Student: The target is C-factor from Cyprinoidei. Where does our 67-residue minibinder sit on it?

Tutor: Along a target strand, its adjoining loops and the neighbouring helices. All structures and binding effects here are predictions and could be wrong.

Student: Here is the target sequence: MNMAALKACSALVSGANRGLGLEMVKQLLEALFRSLGLYTAQDVNGLNLLVNNATVLPQKTMLTATVEDMQNTFNTNVIGALFVIREYLPYLRTAAKASGKPGMSCDKAAVINISTDSASMSFMPVLKEPFPFFPYSISKAGLNMLIIYTARDLKVDEILCISIHPGWVRRDMGGASIDARESVEGMLGVIGSLTEKQNGGFLDYTGETIPW

And the starting binder: MSKIKNKPLVLVDHDDGLIAISPIRVGDKIKNEVEILEPKNAKKIEEDKKLLKKIFEEVVEKEEKAK

The predicted pose of the binder on its target:
């Protein structure tokens, strides 16, 4: 996976003070540092890449989740993501218009929502292991619908919109897990290779399509 | 004032505020400029700023050695 392909000049990452978000900021800065001498003032306009990473993940089942668990999880994982997109939409549009490039790419304008394969309606019925993150899975299914709507409404602006599953990162989820560095390296490689062909889609950190 | 400037940057957005990080050239060295744009919890955001500054200085030193 080639990190040199990632060329976004300006990026925003939500929930970036620790964990996956912090690792993503670190790797984005490494990429920016490698390319620092290649940019001109005209290449830096608006916001190229918005990553909705902020999330909460209460360990609750269908039988143990409270109304408050469900409401708080939805507020952060869905409503929060919407309002981050809305707050920065003028900057995303500015970057898309200033690009002059046809089509879609992350060095033009892109919105990435960090989701989960446990939000796949196709995968959930066939999971073989217990998965005690009921509010989380429900909220991320809502986030998946959010990105589909967003991709449709922002297509005219040529703003690329995608959901990415980061894998099951060791400290956060348990089970068969990967470290944050591997997850972020994979996700940034996938993000750097996106075109309009993936717009409104659902991928994992290796670039494989996840069914809705 | 605009949150997005005409220079390379990464924005860190979290509950305690908004921080911008930009690599800049200072003399013959490259340093990360860290600026708090929207403080919401002044004590917590300053702790985050210090941590981010240290991490990003390590990144710059690593990349200069790797050339």
């Amino acid at each position: 996976m080639n990190m040199a392909a990632l060329k976004a000049c300006s990026a925003l990452v939500s929930g970036a003070n620790r964990g996956l978000g912090l690792e993503m900021v670190k790797q984005l800065l490494e990429a920016l540092f490698r390319s620092l001498g290649l940019y001109t003032a005209q290449d830096v306009n608006g916001l190229n890449l918005l990553v909705n990473n902020a999330t909460v993940l209460p360990q609750k089942t269908m039988l143990t989740a409270t109304v408050e668990d469900m409401q708080n999880t939805f507020n952060t994982n869905v409503i929060g993501a919407l309002f981050v997109i809305r707050e920065y939409l003028p900057y995303l549009r500015t970057a898309a218009k200033a690009s002059g490039k046809p089509g879609m790419s992350c060095d033009k304008a892109a919105v990435i929502n960090i989701s989960t394969d446990s939000a796949s309606m196709s995968f959930m019925p066939v999971l073989k292991e217990p998965f005690p993150f009921f509010p989380y899975s429900i909220s991320k299914a809502g986030l998946n619908m959010l990105i589909i709507y967003t991709a449709r409404d922002l297509k005219v602006d040529e703003i690329l919109c995608i959901s990415i599953h980061p894998g099951w990162v060791r400290r956060d989820m348990g089970g068969a897990s990967i470290d944050a560095r591997e997850s972020v390296e994979g996700m940034l490689g996938v993000i750097g290779s996106l075109t309009e062909k993936q717009n409104g889609g659902f991928l994992d950190y290796t670039g494989e399509t996840i069914p809705w | 004032m605009s949150k997005i400037k005409n220079k390379p940057l990464v924005l860190v957005d979290h509950d305690d505020g908004l921080i911008a990080i930009s690599p800049i050239r200072v003399g013959d060295k490259i340093k990360n400029e860290v600026e708090i744009l929207e403080p919401k919890n002044a004590k917590k955001i300053e702790e985050d700023k210090k941590l981010l500054k240290k991490i990003f200085e390590e990144v710059v030193e690593k990349e200069e050695k790797a050339k």

My colleague thinks I30Y+F56Y binds more poorly than the start. Is that true?

Tutor: Yes, the prediction agrees. Binder Ile30, on the third strand, rests against target Phe33 and Leu36, while Phe56, on the binder's helix, meets target Leu29. With tyrosines there, no reliable bound arrangement emerges. Added bulk or hydroxyls may suit this greasy patch poorly, but neither substitution can be blamed alone.

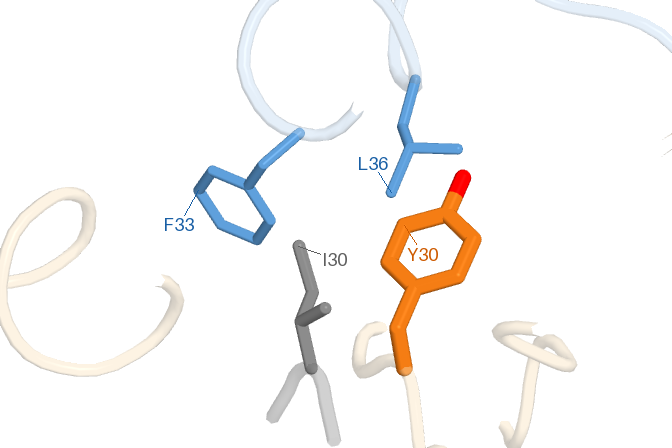
I30Y beside target Phe33 and Leu36, with the old side chain gray, the new one orange and target residues blue. The close-ups each come from a single predicted structure, whose polar contacts are dashed; the discussion ignores those that don't recur across predictions.

Student: Does F56Q disrupt association with the target?

Tutor: Yes, predicted association is weaker. The binder's Phe56 lies against target Leu29, and the glutamine variant cannot be placed with confidence. A polar amide may be an awkward neighbour for that leucine.

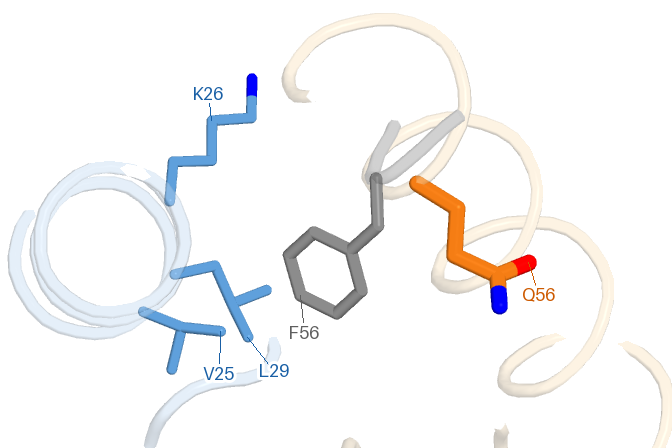
F56Q with target Val25, Lys26 and Leu29.

Student: Say whether L52P raises binding.

Tutor: It doesn't; it lowers predicted binding. Binder Leu52 only grazes target Leu22, yet the variant has no dependable pose. Proline lacks a backbone amide hydrogen and probably distorts the binder's helix. The start remains the best design so far.

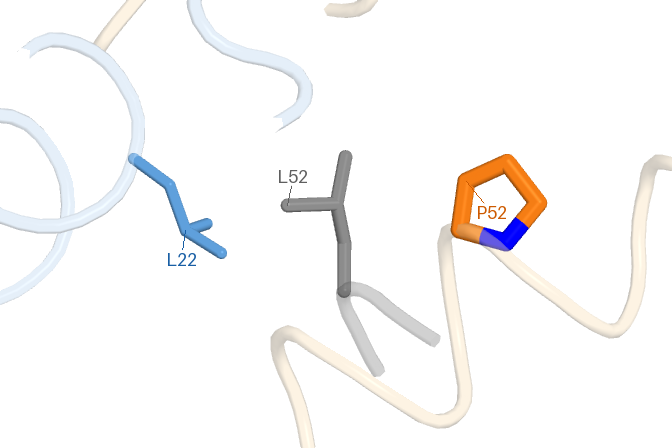
L52P near target Leu22.

Student: Is L9Q likely to strengthen binding?

Tutor: Yes, and the predicted gain is large. Leu9, on the binder's first strand, pairs through its backbone with target Cys9 and Ala11 and touches target Ser10. Glutamine keeps all that and adds a hydrogen bond to the serine, suggesting that a polar partner suits it better. Nearby, binder Lys3 gains a backbone hydrogen bond to target Tyr91 and binder Asn6 meets target Val44 and Asn45, though binder Ile4 leaves target Gly46. L9Q is carried forward.

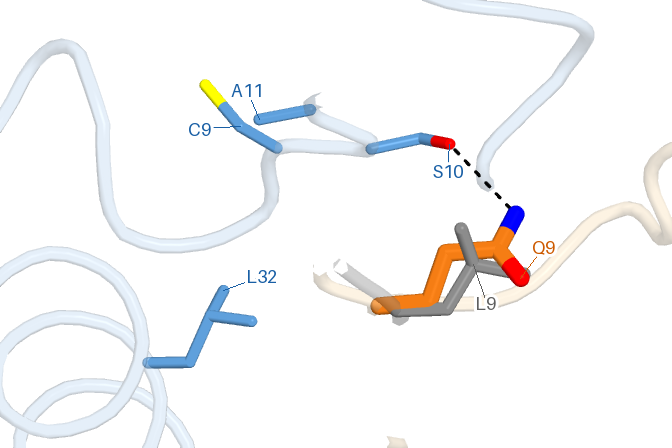
L9Q with target Cys9, Ser10, Ala11 and Leu32.

Student: Does I55V+F56Y bind more poorly than the best design so far, as my colleague thinks?

Tutor: No, computed binding is comparable. On the binder's helix, Val55 keeps isoleucine's contact with target Leu22 and also meets Lys26, while Tyr56 covers target Leu29 as phenylalanine does. Binder Glu64 also reaches target Phe33. These conservative substitutions seem to preserve the packing, and neither is kept.

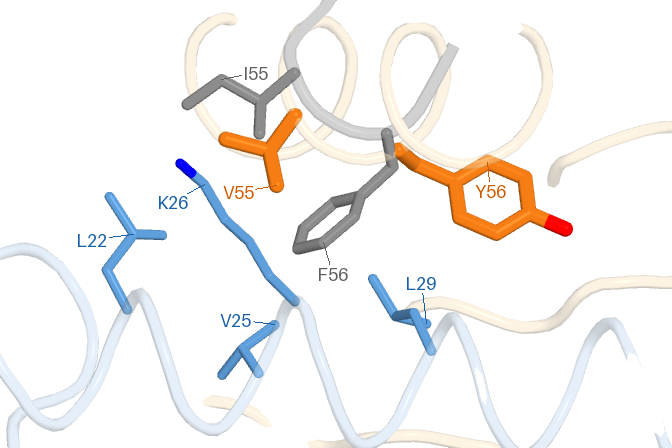
I55V+F56Y with target Leu22, Val25, Lys26 and Leu29.

Student: Does D48L+K67Q disrupt association?

Tutor: No, association is predicted to improve. Asp48, on the binder's helix, has no lasting target contact, whereas leucine settles against target Asn17. Binder His14 gains a hydrogen bond to that asparagine and contact with target Gly15, and binder Asp13 meets target Tyr88. The binder's terminal residue 67 has no steady partner either way. Leucine's packing is the likelier cause, but the trial doesn't separate the substitutions. Both are carried forward.

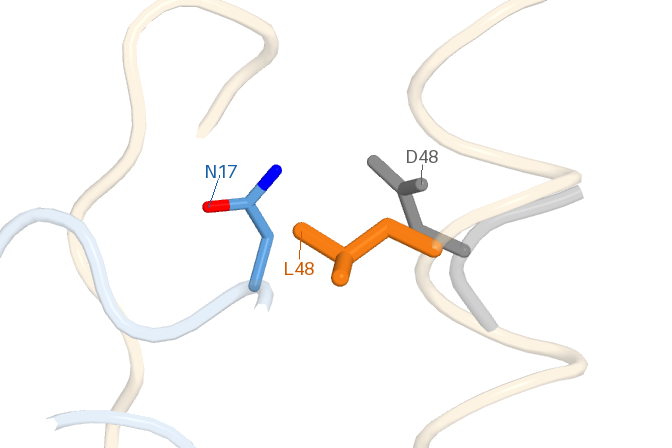
D48L beside target Asn17.

Student: Say whether E63M raises binding.

Tutor: It doesn't; modelled binding is flat. Glu63, on the binder's helix, lies against target Phe33 and Arg34 and forms a salt bridge with the arginine, but sits near the like charge of target Glu30. Methionine touches all of them, and binder Lys62 gains packing against target Glu30. Losing both attraction and repulsion may balance out. Glutamate stays.

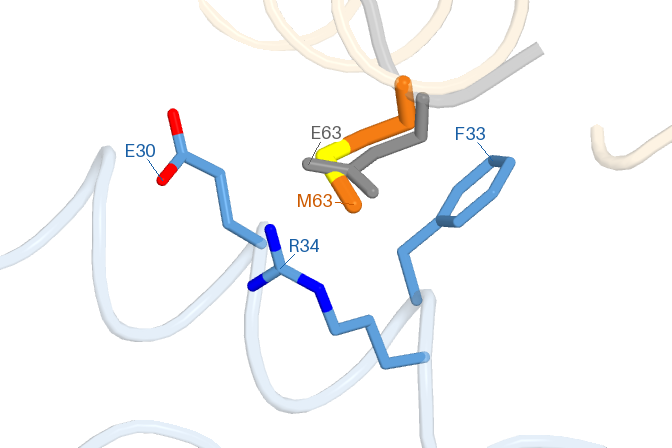
E63M with target Glu30, Phe33 and Arg34.

Student: Is R25Y+E63Y likely to strengthen binding?

Tutor: No, it is expected to be neutral. Arg25, on the binder's second strand, only brushes target Leu36 and Gly37, while tyrosine rests on the leucine. Binder Tyr63 still meets target Phe33 and Arg34, without the salt bridge or the repulsion. Binder Pro8 gains contact with target Leu36, and binder Pro23 and Phe56 with target Phe33. The extra packing brings no evident benefit, and the pair is set aside.

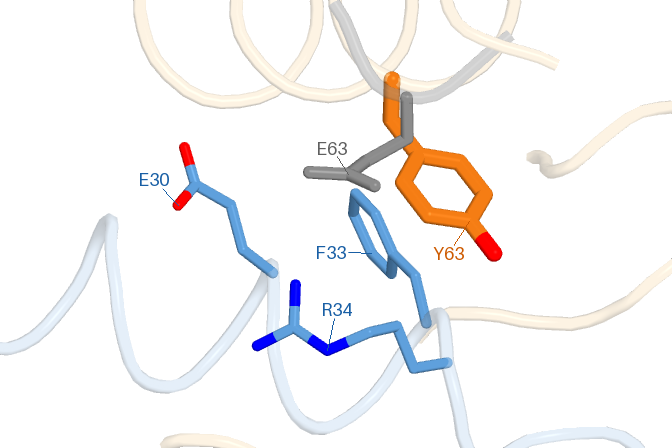
E63Y with target Glu30, Phe33 and Arg34.

Student: My colleague expects Q67L to bind more poorly than the best design so far. Your opinion?

Tutor: Predicted binding is comparable. Neither glutamine nor leucine holds a steady target contact at the binder's tail, so added hydrophobicity probably has nothing to work on. Glutamine remains.

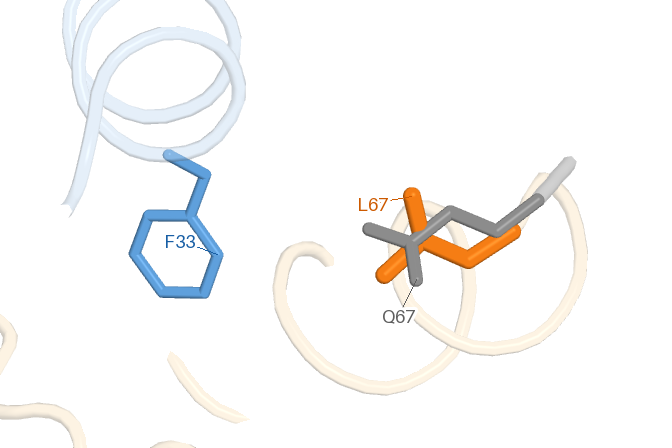
Q67L shown with target Phe33.

Student: Does L11Y disrupt association?

Tutor: Yes, modelled association weakens. Binder Leu11 pairs through its backbone with target Ala11 and Val13 and leans on target Leu12. Tyrosine retains this and reaches target Leu47, and binder Ile4 regains target Gly46. However, binder Gln9 loses its hydrogen bond and packing with target Ser10, and binder Asn6 leaves target Asn45. The larger ring may displace useful neighbours, so leucine stays.

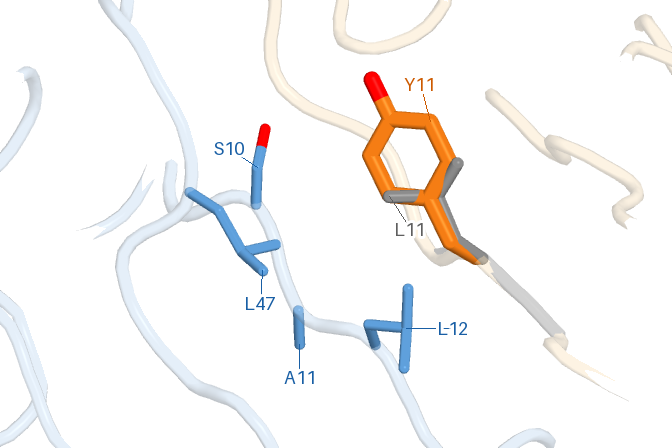
L11Y with target Ser10, Ala11, Leu12 and Leu47.

Student: Say whether V12M raises binding.

Tutor: It doesn't; computed binding falls. Val12, on the binder's first strand, sits against target Ala16. Methionine also reaches target Val25, with new contacts from binder Asp13 to target Ser14 and from binder Phe56 to target Val25 and Lys26. But that aspartate loses its hydrogen bond and packing with target Tyr88, and binder His14 leaves target Gly15. The longer side chain probably shifts the strand's end. Valine stays.

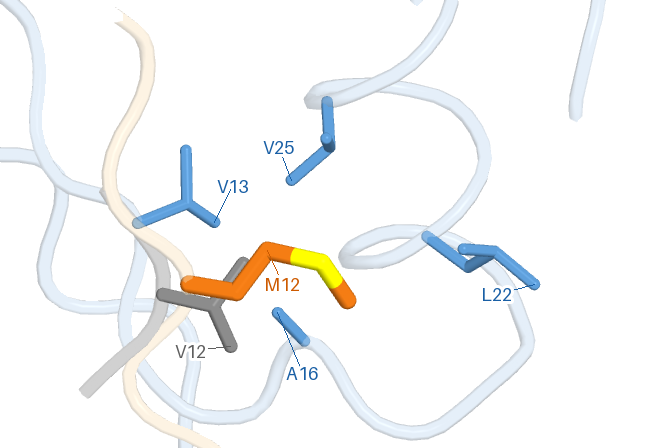
V12M with target Val13, Ala16, Leu22 and Val25.

Student: Is F56A likely to strengthen binding?

Tutor: Yes, that is the prediction. Binder Phe56 rests on target Leu29, which alanine hardly reaches, so the local contact doesn't explain the gain. Elsewhere, binder Pro8, Leu51 and Val59 pick up target Leu36, Asn17 and Lys26 respectively, although binder His14 loses its hydrogen bond to target Asn17. Perhaps a small, helix-favoring residue lets the helix settle in a way that rings and glutamine don't. F56A is carried forward.

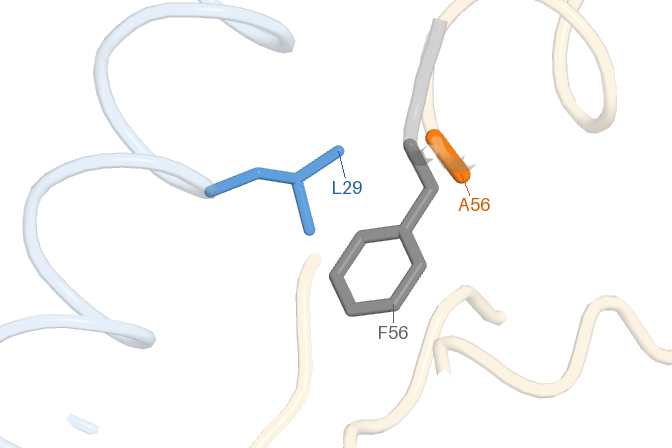
F56A beside target Leu29.

Student: Is it true, as my colleague thinks, that K62A binds more poorly than the best design so far?

Tutor: No, expected binding is about the same. Lys62, on the binder's helix, forms a salt bridge with target Glu30. Alanine has no lasting contact, and binder Pro8 leaves target Leu36. The bridge may be worth little because water competes for such charges. Lysine stays.

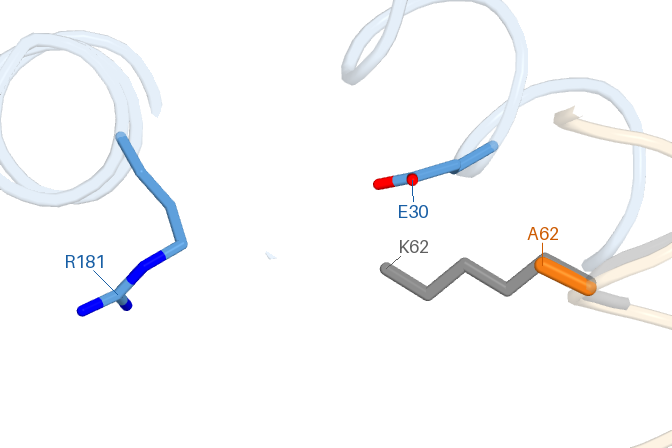
K62A with target Glu30 and Arg181.

Student: Does P8D disrupt association?

Tutor: Yes, it is predicted to. Pro8, in the loop before the binder's first strand, nestles against target Leu32, Leu36 and Val44. Aspartate keeps only Leu32, and the hydrogen bonds from binder Lys3 to target Tyr91 and binder Asn6 to target Gly46 disappear. A charge probably suits this nonpolar patch badly, and proline's rigidity may help hold the loop. Proline stays.

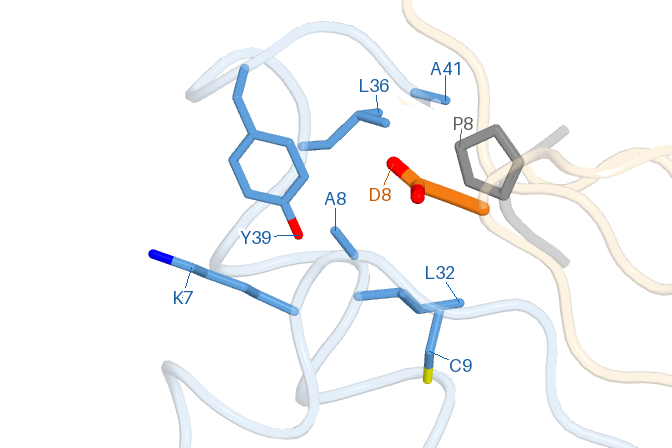
P8D with nearby target residues including Leu32, Leu36 and Tyr39.

Student: Say whether V12W raises binding.

Tutor: It doesn't; predicted binding drops sharply. Binder Val12 fits against target Ala16, but the tryptophan variant has no trustworthy placement. Together with the methionine result, this suggests there is little spare room. The substitution is dropped.

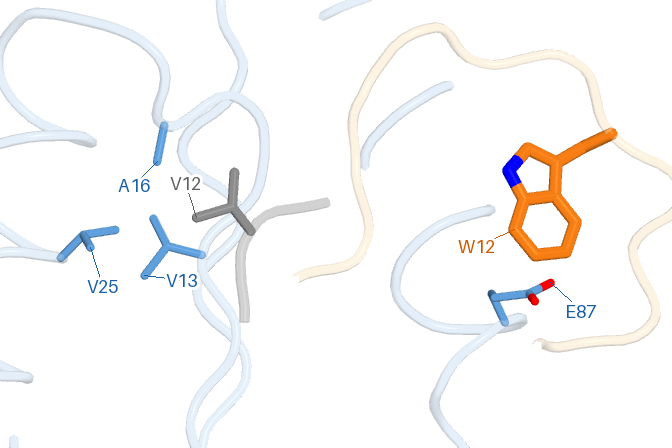
V12W laid onto the earlier design's pose, with target Val13, Ala16, Val25 and Glu87.

Student: Which design is best overall?

Tutor: The one carrying L9Q+D48L+F56A+K67Q. It is predicted to bind far better than the start, with a confidently modelled interface. Its sequence is: MSKIKNKPQVLVDHDDGLIAISPIRVGDKIKNEVEILEPKNAKKIEELKKLLKKIAEEVVEKEEKAQ

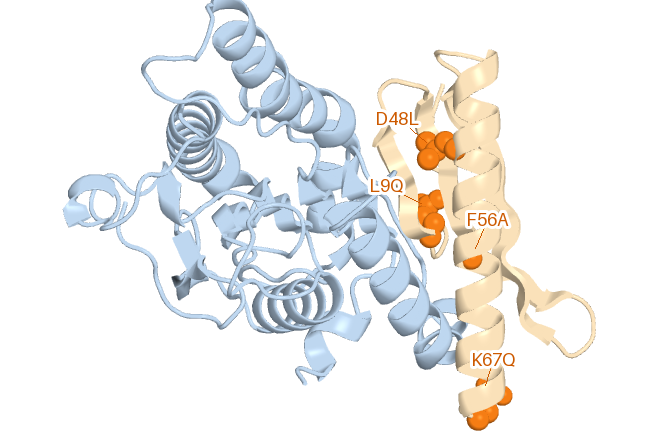
The final complex, with the target pale blue, the binder pale orange and side chains that differ from the start as orange spheres.

Student: What does this target want from a binder?

Tutor: The predictions favor a strand whose residues 9, 11 and 13 pair with the target backbone from Cys9 to Gly15. On that strand they prefer Gln9 as a polar partner for target Ser10, Leu11 against target Leu12, and compact Val12 against target Ala16. Binder Pro8, Pro23 and Ile30 give nonpolar cover to the target patch around Leu32, Phe33 and Leu36. On the binder's helix they favor small Ala56, and probably Leu48 beside target Asn17, though that appears only together with K67Q.

They disfavor extra bulk at binder positions 11 and especially 12, aspartate at 8, proline at 52 and glutamine at 56. The substitutions at binder positions 62 and 63, like Q67L, make little predicted difference.